User: The target is a transglutaminase-like domain-containing protein from Enterobacterales.

Target sequence: MTDQASIPVDTPVLALATDAYSSLKNILNDNGTSDTTGTCMFASLLVCEFAHRRGMSAAVRGGNGTDDGGIFNESGGHGHYWCEVSAGEMIFYIDIAAEQFGYPSFIIKNANDVSGWPRYIPGDQVTVDEHVRITLSGGIR

Starting nanobody, numbered sequentially: QLQLVESGGGLVQAGGSMRLSCAASRNIGDLVMGWHRQAPGKQRELVAKIFLERLYYADSVKGRFTISRDNTKNTVYLQMNSLKVEDTAVYYCAAYNPLRSDSYWGQGTQVTVSS

All structures and binding outcomes here are computed predictions, not measurements.

Which direction does binding move with D30I/S103N?

Reply: Downward, by prediction, so the starting design stays. In CDR1, Ile30 still rests against target Ile27 and Phe42 but cannot make aspartate's hydrogen bond to target Asn31, a plausible cost. In CDR3, Asn103 touches target Gly139 just as serine does.

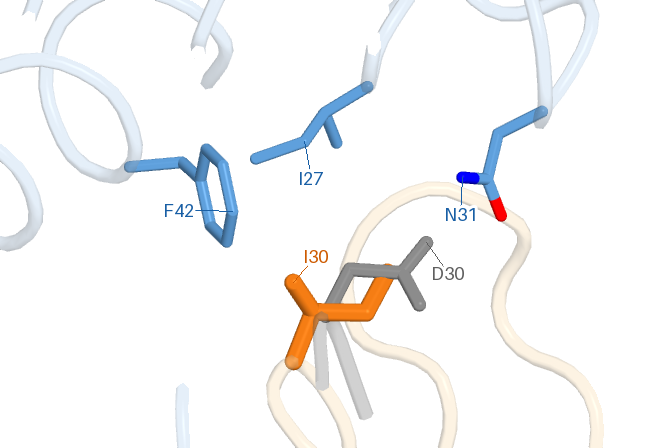
D30I, with the old side chain gray, the new one orange, and target Ile27, Asn31 and Phe42 blue. In every panel, a dashed line is a polar contact in that particular model; the text goes by what most predictions agree on, which may be fewer bonds.

User: How does Y96T/L99Y compare with the starting design?

Reply: It is predicted to do far worse and is dropped. In CDR3, Tyr96 lies along target loop residues Gly138 to Ile140, while Leu99 meets target Leu28, Thr39 and Phe42. The mutant cannot be placed reliably; shrinking one side chain and enlarging the other may spoil the fit.

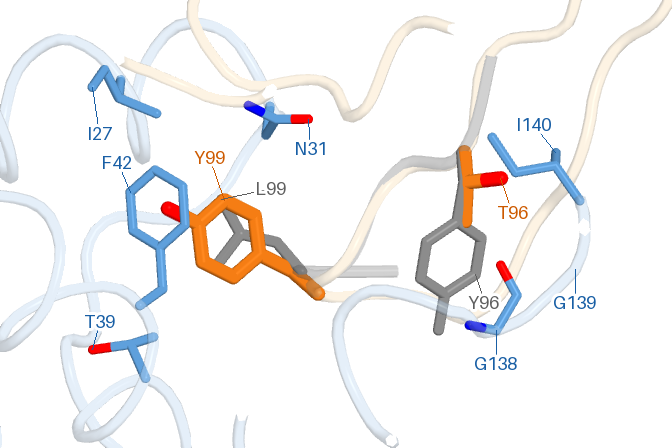
Y96T/L99Y overlaid on the earlier pose, near target Thr39, Phe42 and Ile140.

User: Is the target bound less tightly after E53S?

Reply: No, more tightly in the model, making this the best design so far. In CDR2, Glu53 hydrogen-bonds to target His52 but sits against target Glu49. Ser53 instead hydrogen-bonds to that glutamate through both backbone and side chain, probably also relieving repulsion between negative charges.

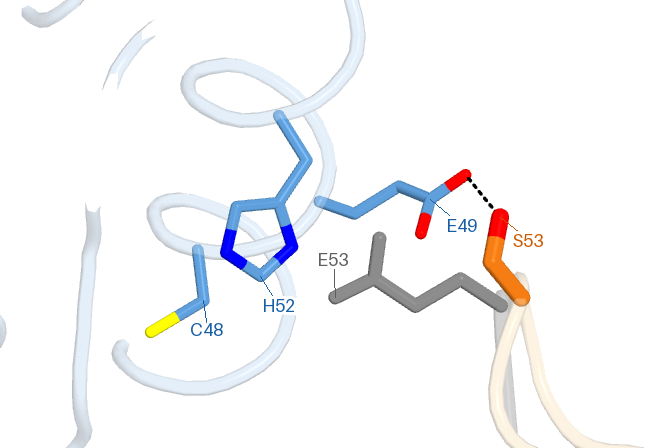
E53S beside target Glu49 and His52.

User: Tighter or looser binding after R26S/F51L/L99I?

Reply: Looser, as modelled, so it is set aside. In CDR2, Phe51 spans target Phe42, Leu45 and Leu136, whereas leucine reaches only Leu136, perhaps leaving this hydrophobic patch poorly covered. Binder Ser26 loses a glancing contact with target Asn31, and binder Ile99 trades target Thr39 for Asn31. The binder also loses Asp30's hydrogen bond and some packing against target Ile140.

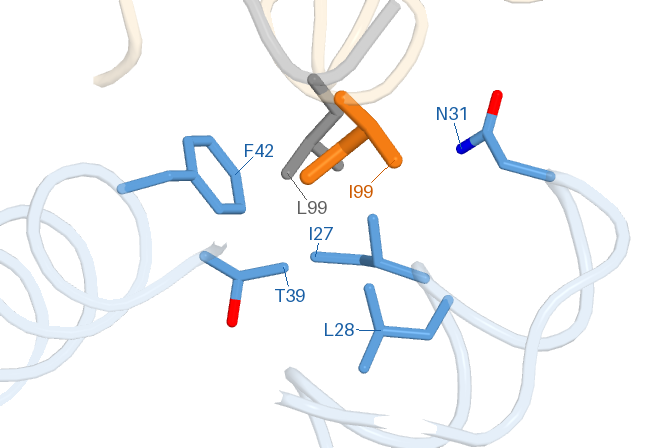
L99I among target Leu28, Asn31, Thr39 and Phe42.

User: Which way does binding go with D30Y/Y96L?

Reply: Upward, by prediction, and both mutations carry forward. Binder Tyr30 keeps the contact with target Ile27 and the hydrogen bond to Asn31, and adds packing against Asn31 and Phe42. A ring bearing a hydroxyl plausibly suits this mixed surface. Binder Leu96 keeps target Gly138 and exchanges Gly139 and Ile140 for Leu136. Either mutation could supply the gain.

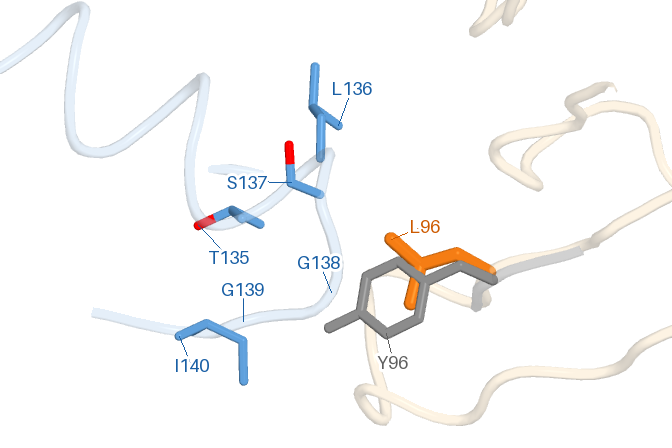
Y96L beside target residues Thr135 to Ile140.

User: Evaluate P98L against the best design so far.

Reply: Predicted binding is about equal, so proline stays. In CDR3, Leu98 keeps proline's contact with target Phe42 and extends to Thr135, but binder Val32 loses target Leu136, possibly offsetting that.

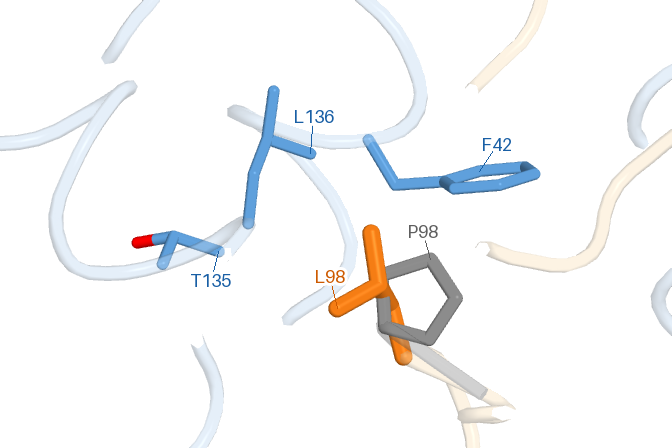
P98L near target Phe42, Thr135 and Leu136.

User: Does P98D loosen binding?

Reply: Yes, greatly, according to the prediction, and it is discarded. No dependable complex emerges. Binder Pro98 lies against target Phe42, and since leucine is tolerated there, burying a charge is a likelier problem than losing proline.

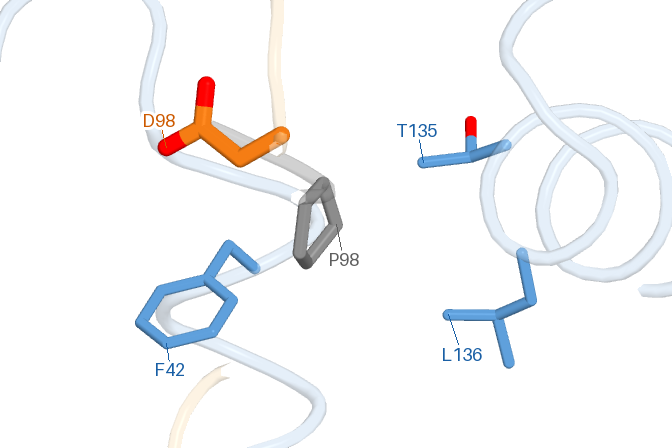
P98D overlaid on the earlier pose, near target Phe42, Thr135 and Leu136.

User: Tighter or looser with Y30I/P98Y/R100T?

Reply: Much looser, as computed, with no trustworthy placement, so none is kept. Isoleucine cannot make binder Tyr30's hydrogen bond to target Asn31, and CDR3's Arg100, which bonds to that asparagine's backbone, is also replaced. Binder Tyr98 might additionally crowd target Phe42.

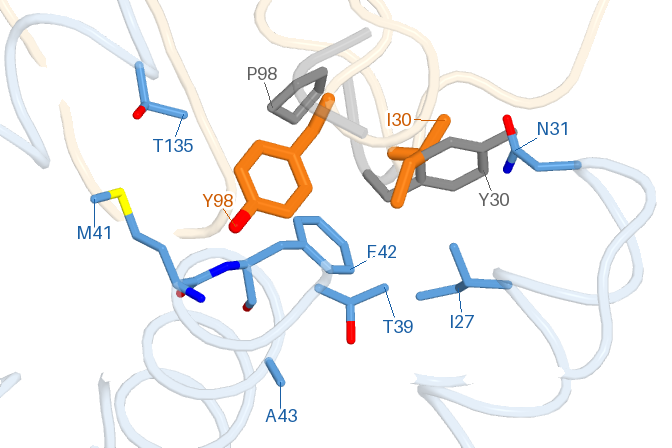
Y30I/P98Y overlaid on the earlier pose, near target Ile27, Asn31, Phe42 and Thr135.

User: Where does Y30R/F51S take binding?

Reply: Sharply downward in the model, so it is dropped. Binder Tyr30 and Phe51 both touch target Phe42, and swapping their rings for a charged chain and a small polar one probably strips away hydrophobic packing. The mutant's own contacts are too uncertain to read.

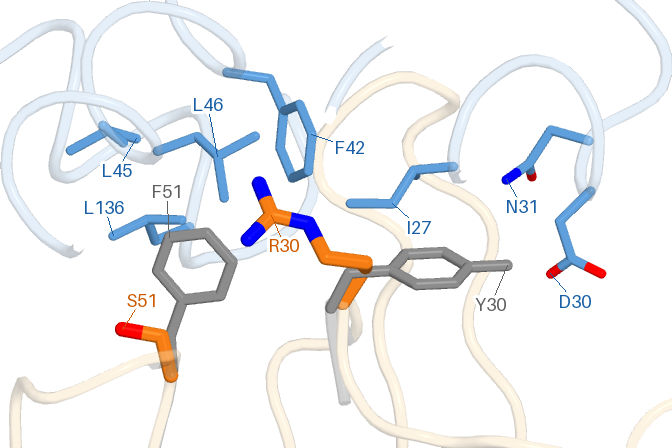
Y30R/F51S overlaid on the earlier pose, near target Ile27, Phe42, Leu45 and Leu136.

User: How does Y30L/L96F fare against the best design so far?

Reply: It is expected to fall far short and is not adopted. Binder Leu30 holds target Ile27 but loses Phe42 and Asn31, hydrogen bond included. Binder Phe96 keeps target Gly138 but loses Leu136. Hydrophobic character alone seems insufficient without a matching shape.

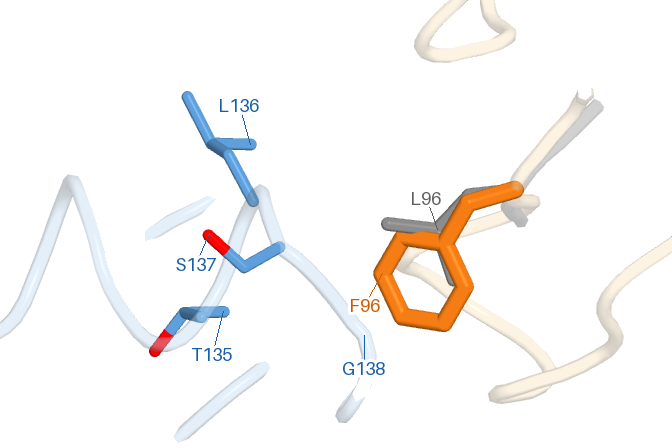
L96F beside target Leu136 and Gly138.

User: Is the target held less tightly after Y30T/L96D/R100S?

Reply: Yes, far less, by prediction, so these are left behind. No reliable arrangement is found. Binder Thr30 and Ser100 may be too short to engage target Asn31 as tyrosine and arginine do, while binder Asp96 puts a charge where leucine meets target Leu136.

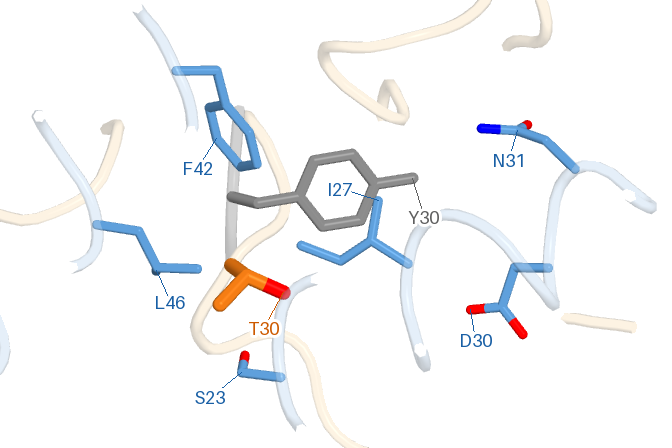
Y30T near target Ile27, Asn31 and Phe42.

User: Tighter or looser after K49G?

Reply: Looser in the model, so lysine stays. In CDR2, Lys49 hydrogen-bonds to target Ser137 and the backbone of Leu136. Glycine loses both bonds and merely grazes target Ile140, while binder Val32 and Leu96 also lose packing. The lysine probably anchors the end of this target helix.

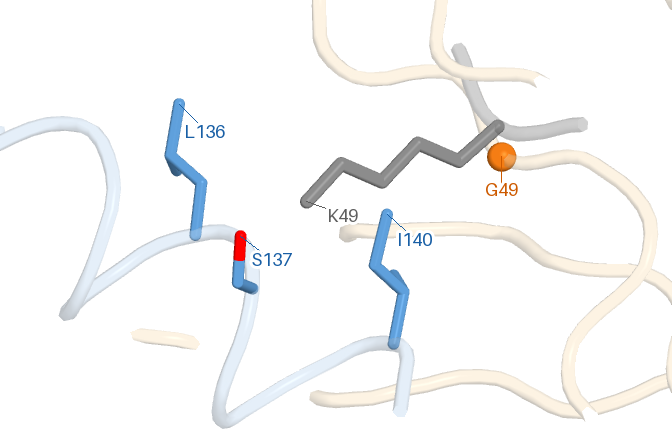
K49G near target Leu136, Ser137 and Ile140.

User: Which direction does binding move with L99I alone?

Reply: Predicted binding stays flat, and leucine remains. Binder Ile99 keeps target Leu28 and Phe42 while trading Thr39 for Asn31. This suggests that the setback with R26S/F51L/L99I involves the other mutations.

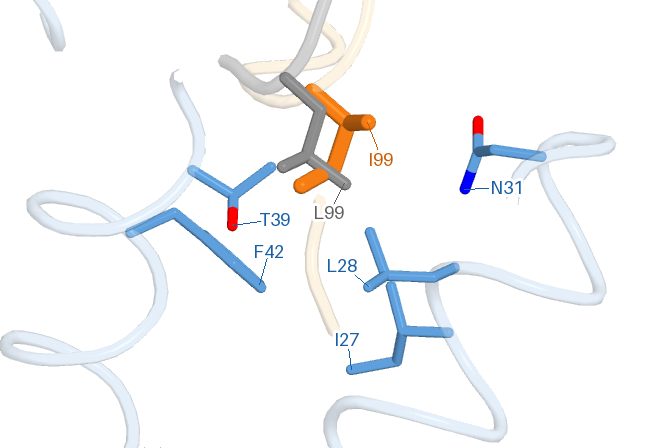
L99I among target Leu28, Asn31, Thr39 and Phe42.

User: Evaluate S103V against the best design so far.

Reply: It is predicted to roughly match it, so serine remains. Binder Ser103 has no consistent partner in this design. Valine reaches target Ile140, a sensible hydrophobic pairing that apparently adds too little by itself.

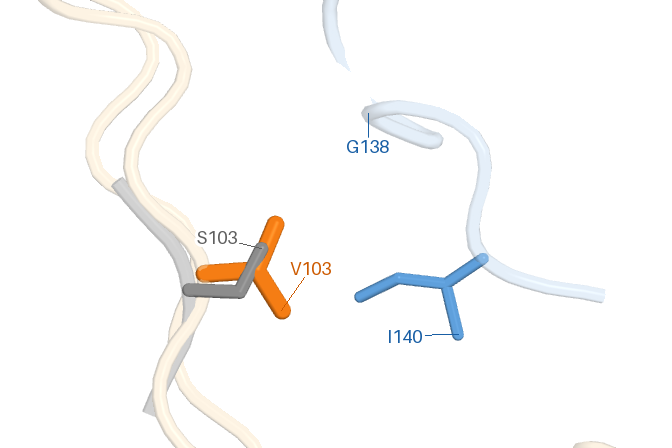
S103V beside target Gly138 and Ile140.

User: Does Y30W/F51H/S53T weaken binding?

Reply: Yes, severely, as modelled, and it is discarded. Without a credible complex, explanations are tentative. Binder Trp30 may be too bulky beside target Asn31, binder His51 too polar for target Phe42 and Leu45, and binder Thr53 may disturb serine's bonds to target Glu49.

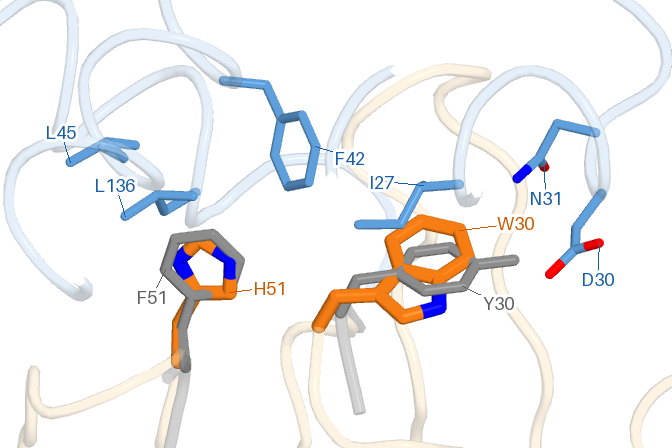
Y30W/F51H near target Asn31, Phe42, Leu45 and Leu136.

User: Tighter or looser with P98L/L99I/S103V?

Reply: Tighter, by prediction, and this becomes the best design so far. Binder Leu98 adds target Thr135, binder Ile99 swaps target Thr39 for Asn31, and binder Val103 gains target Ile140. Binder Tyr56 also replaces Val32 against target Leu136. Each mutation is about neutral alone, so small packing gains may add up or settle CDR3 differently.

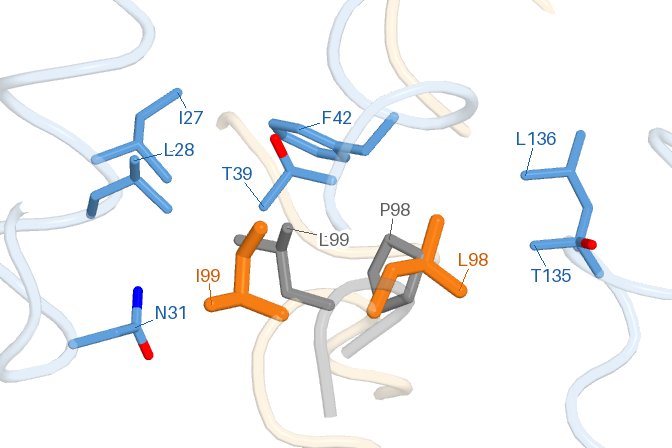
P98L/L99I among target Leu28, Asn31, Phe42 and Thr135.

User: Which way does binding move with I99Y?

Reply: Steeply downward, as computed, so isoleucine stays. Binder Tyr99 keeps target Leu28, Asn31 and Phe42, adding Ile27 and a hydrogen bond to Asn31. However, binder Tyr30 loses its hydrogen bonds to target Asp30 and Asn31, and binder Tyr56 leaves target Leu136. The larger ring seems to gain contacts at its neighbours' expense.

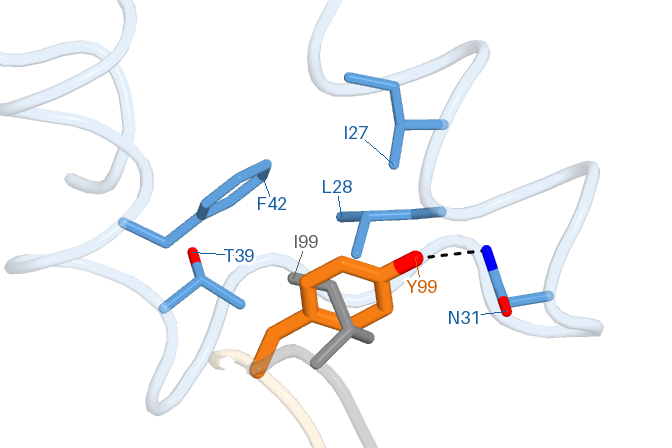
I99Y among target Ile27, Leu28, Asn31 and Phe42.

User: Which design is best overall?

Reply: The one carrying D30Y/E53S/Y96L/P98L/L99I/S103V, which has a confidently modelled interface and is predicted to bind far better than the start.

Its sequence: QLQLVESGGGLVQAGGSMRLSCAASRNIGYLVMGWHRQAPGKQRELVAKIFLSRLYYADSVKGRFTISRDNTKNTVYLQMNSLKVEDTAVYYCAALNLIRSDVYWGQGTQVTVSS

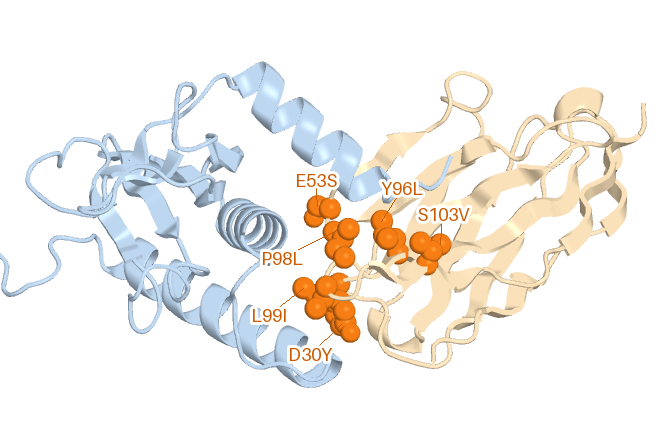
The final complex, with the target pale blue, the binder pale orange and the mutated side chains as orange spheres.

User: What does this target want from a binder?

Reply: The predictions favor closely fitted hydrophobic packing around target Phe42, supplied by binder Tyr30, Phe51, Leu98 and Ile99. They also favor covering the target's Leu136 to Ile140 stretch, here with binder Tyr56, Leu96 and Val103, plus framework His36 and Trp105.

The favored polar partners are binder Tyr30 for target Asp30 and Asn31, binder Asn97 for target Asn31, binder Lys49 for target Ser137 and the Leu136 backbone, and a small, neutral Ser53 for target Glu49.

On the binder, they argue against aspartate at 98, glutamate at 53, tyrosine at 99 and glycine at 49. Every mutant replacing Tyr30 or Phe51 also fares worse, though always alongside other mutations. Modest aliphatic changes in CDR3 are worth combining even when each looks neutral alone.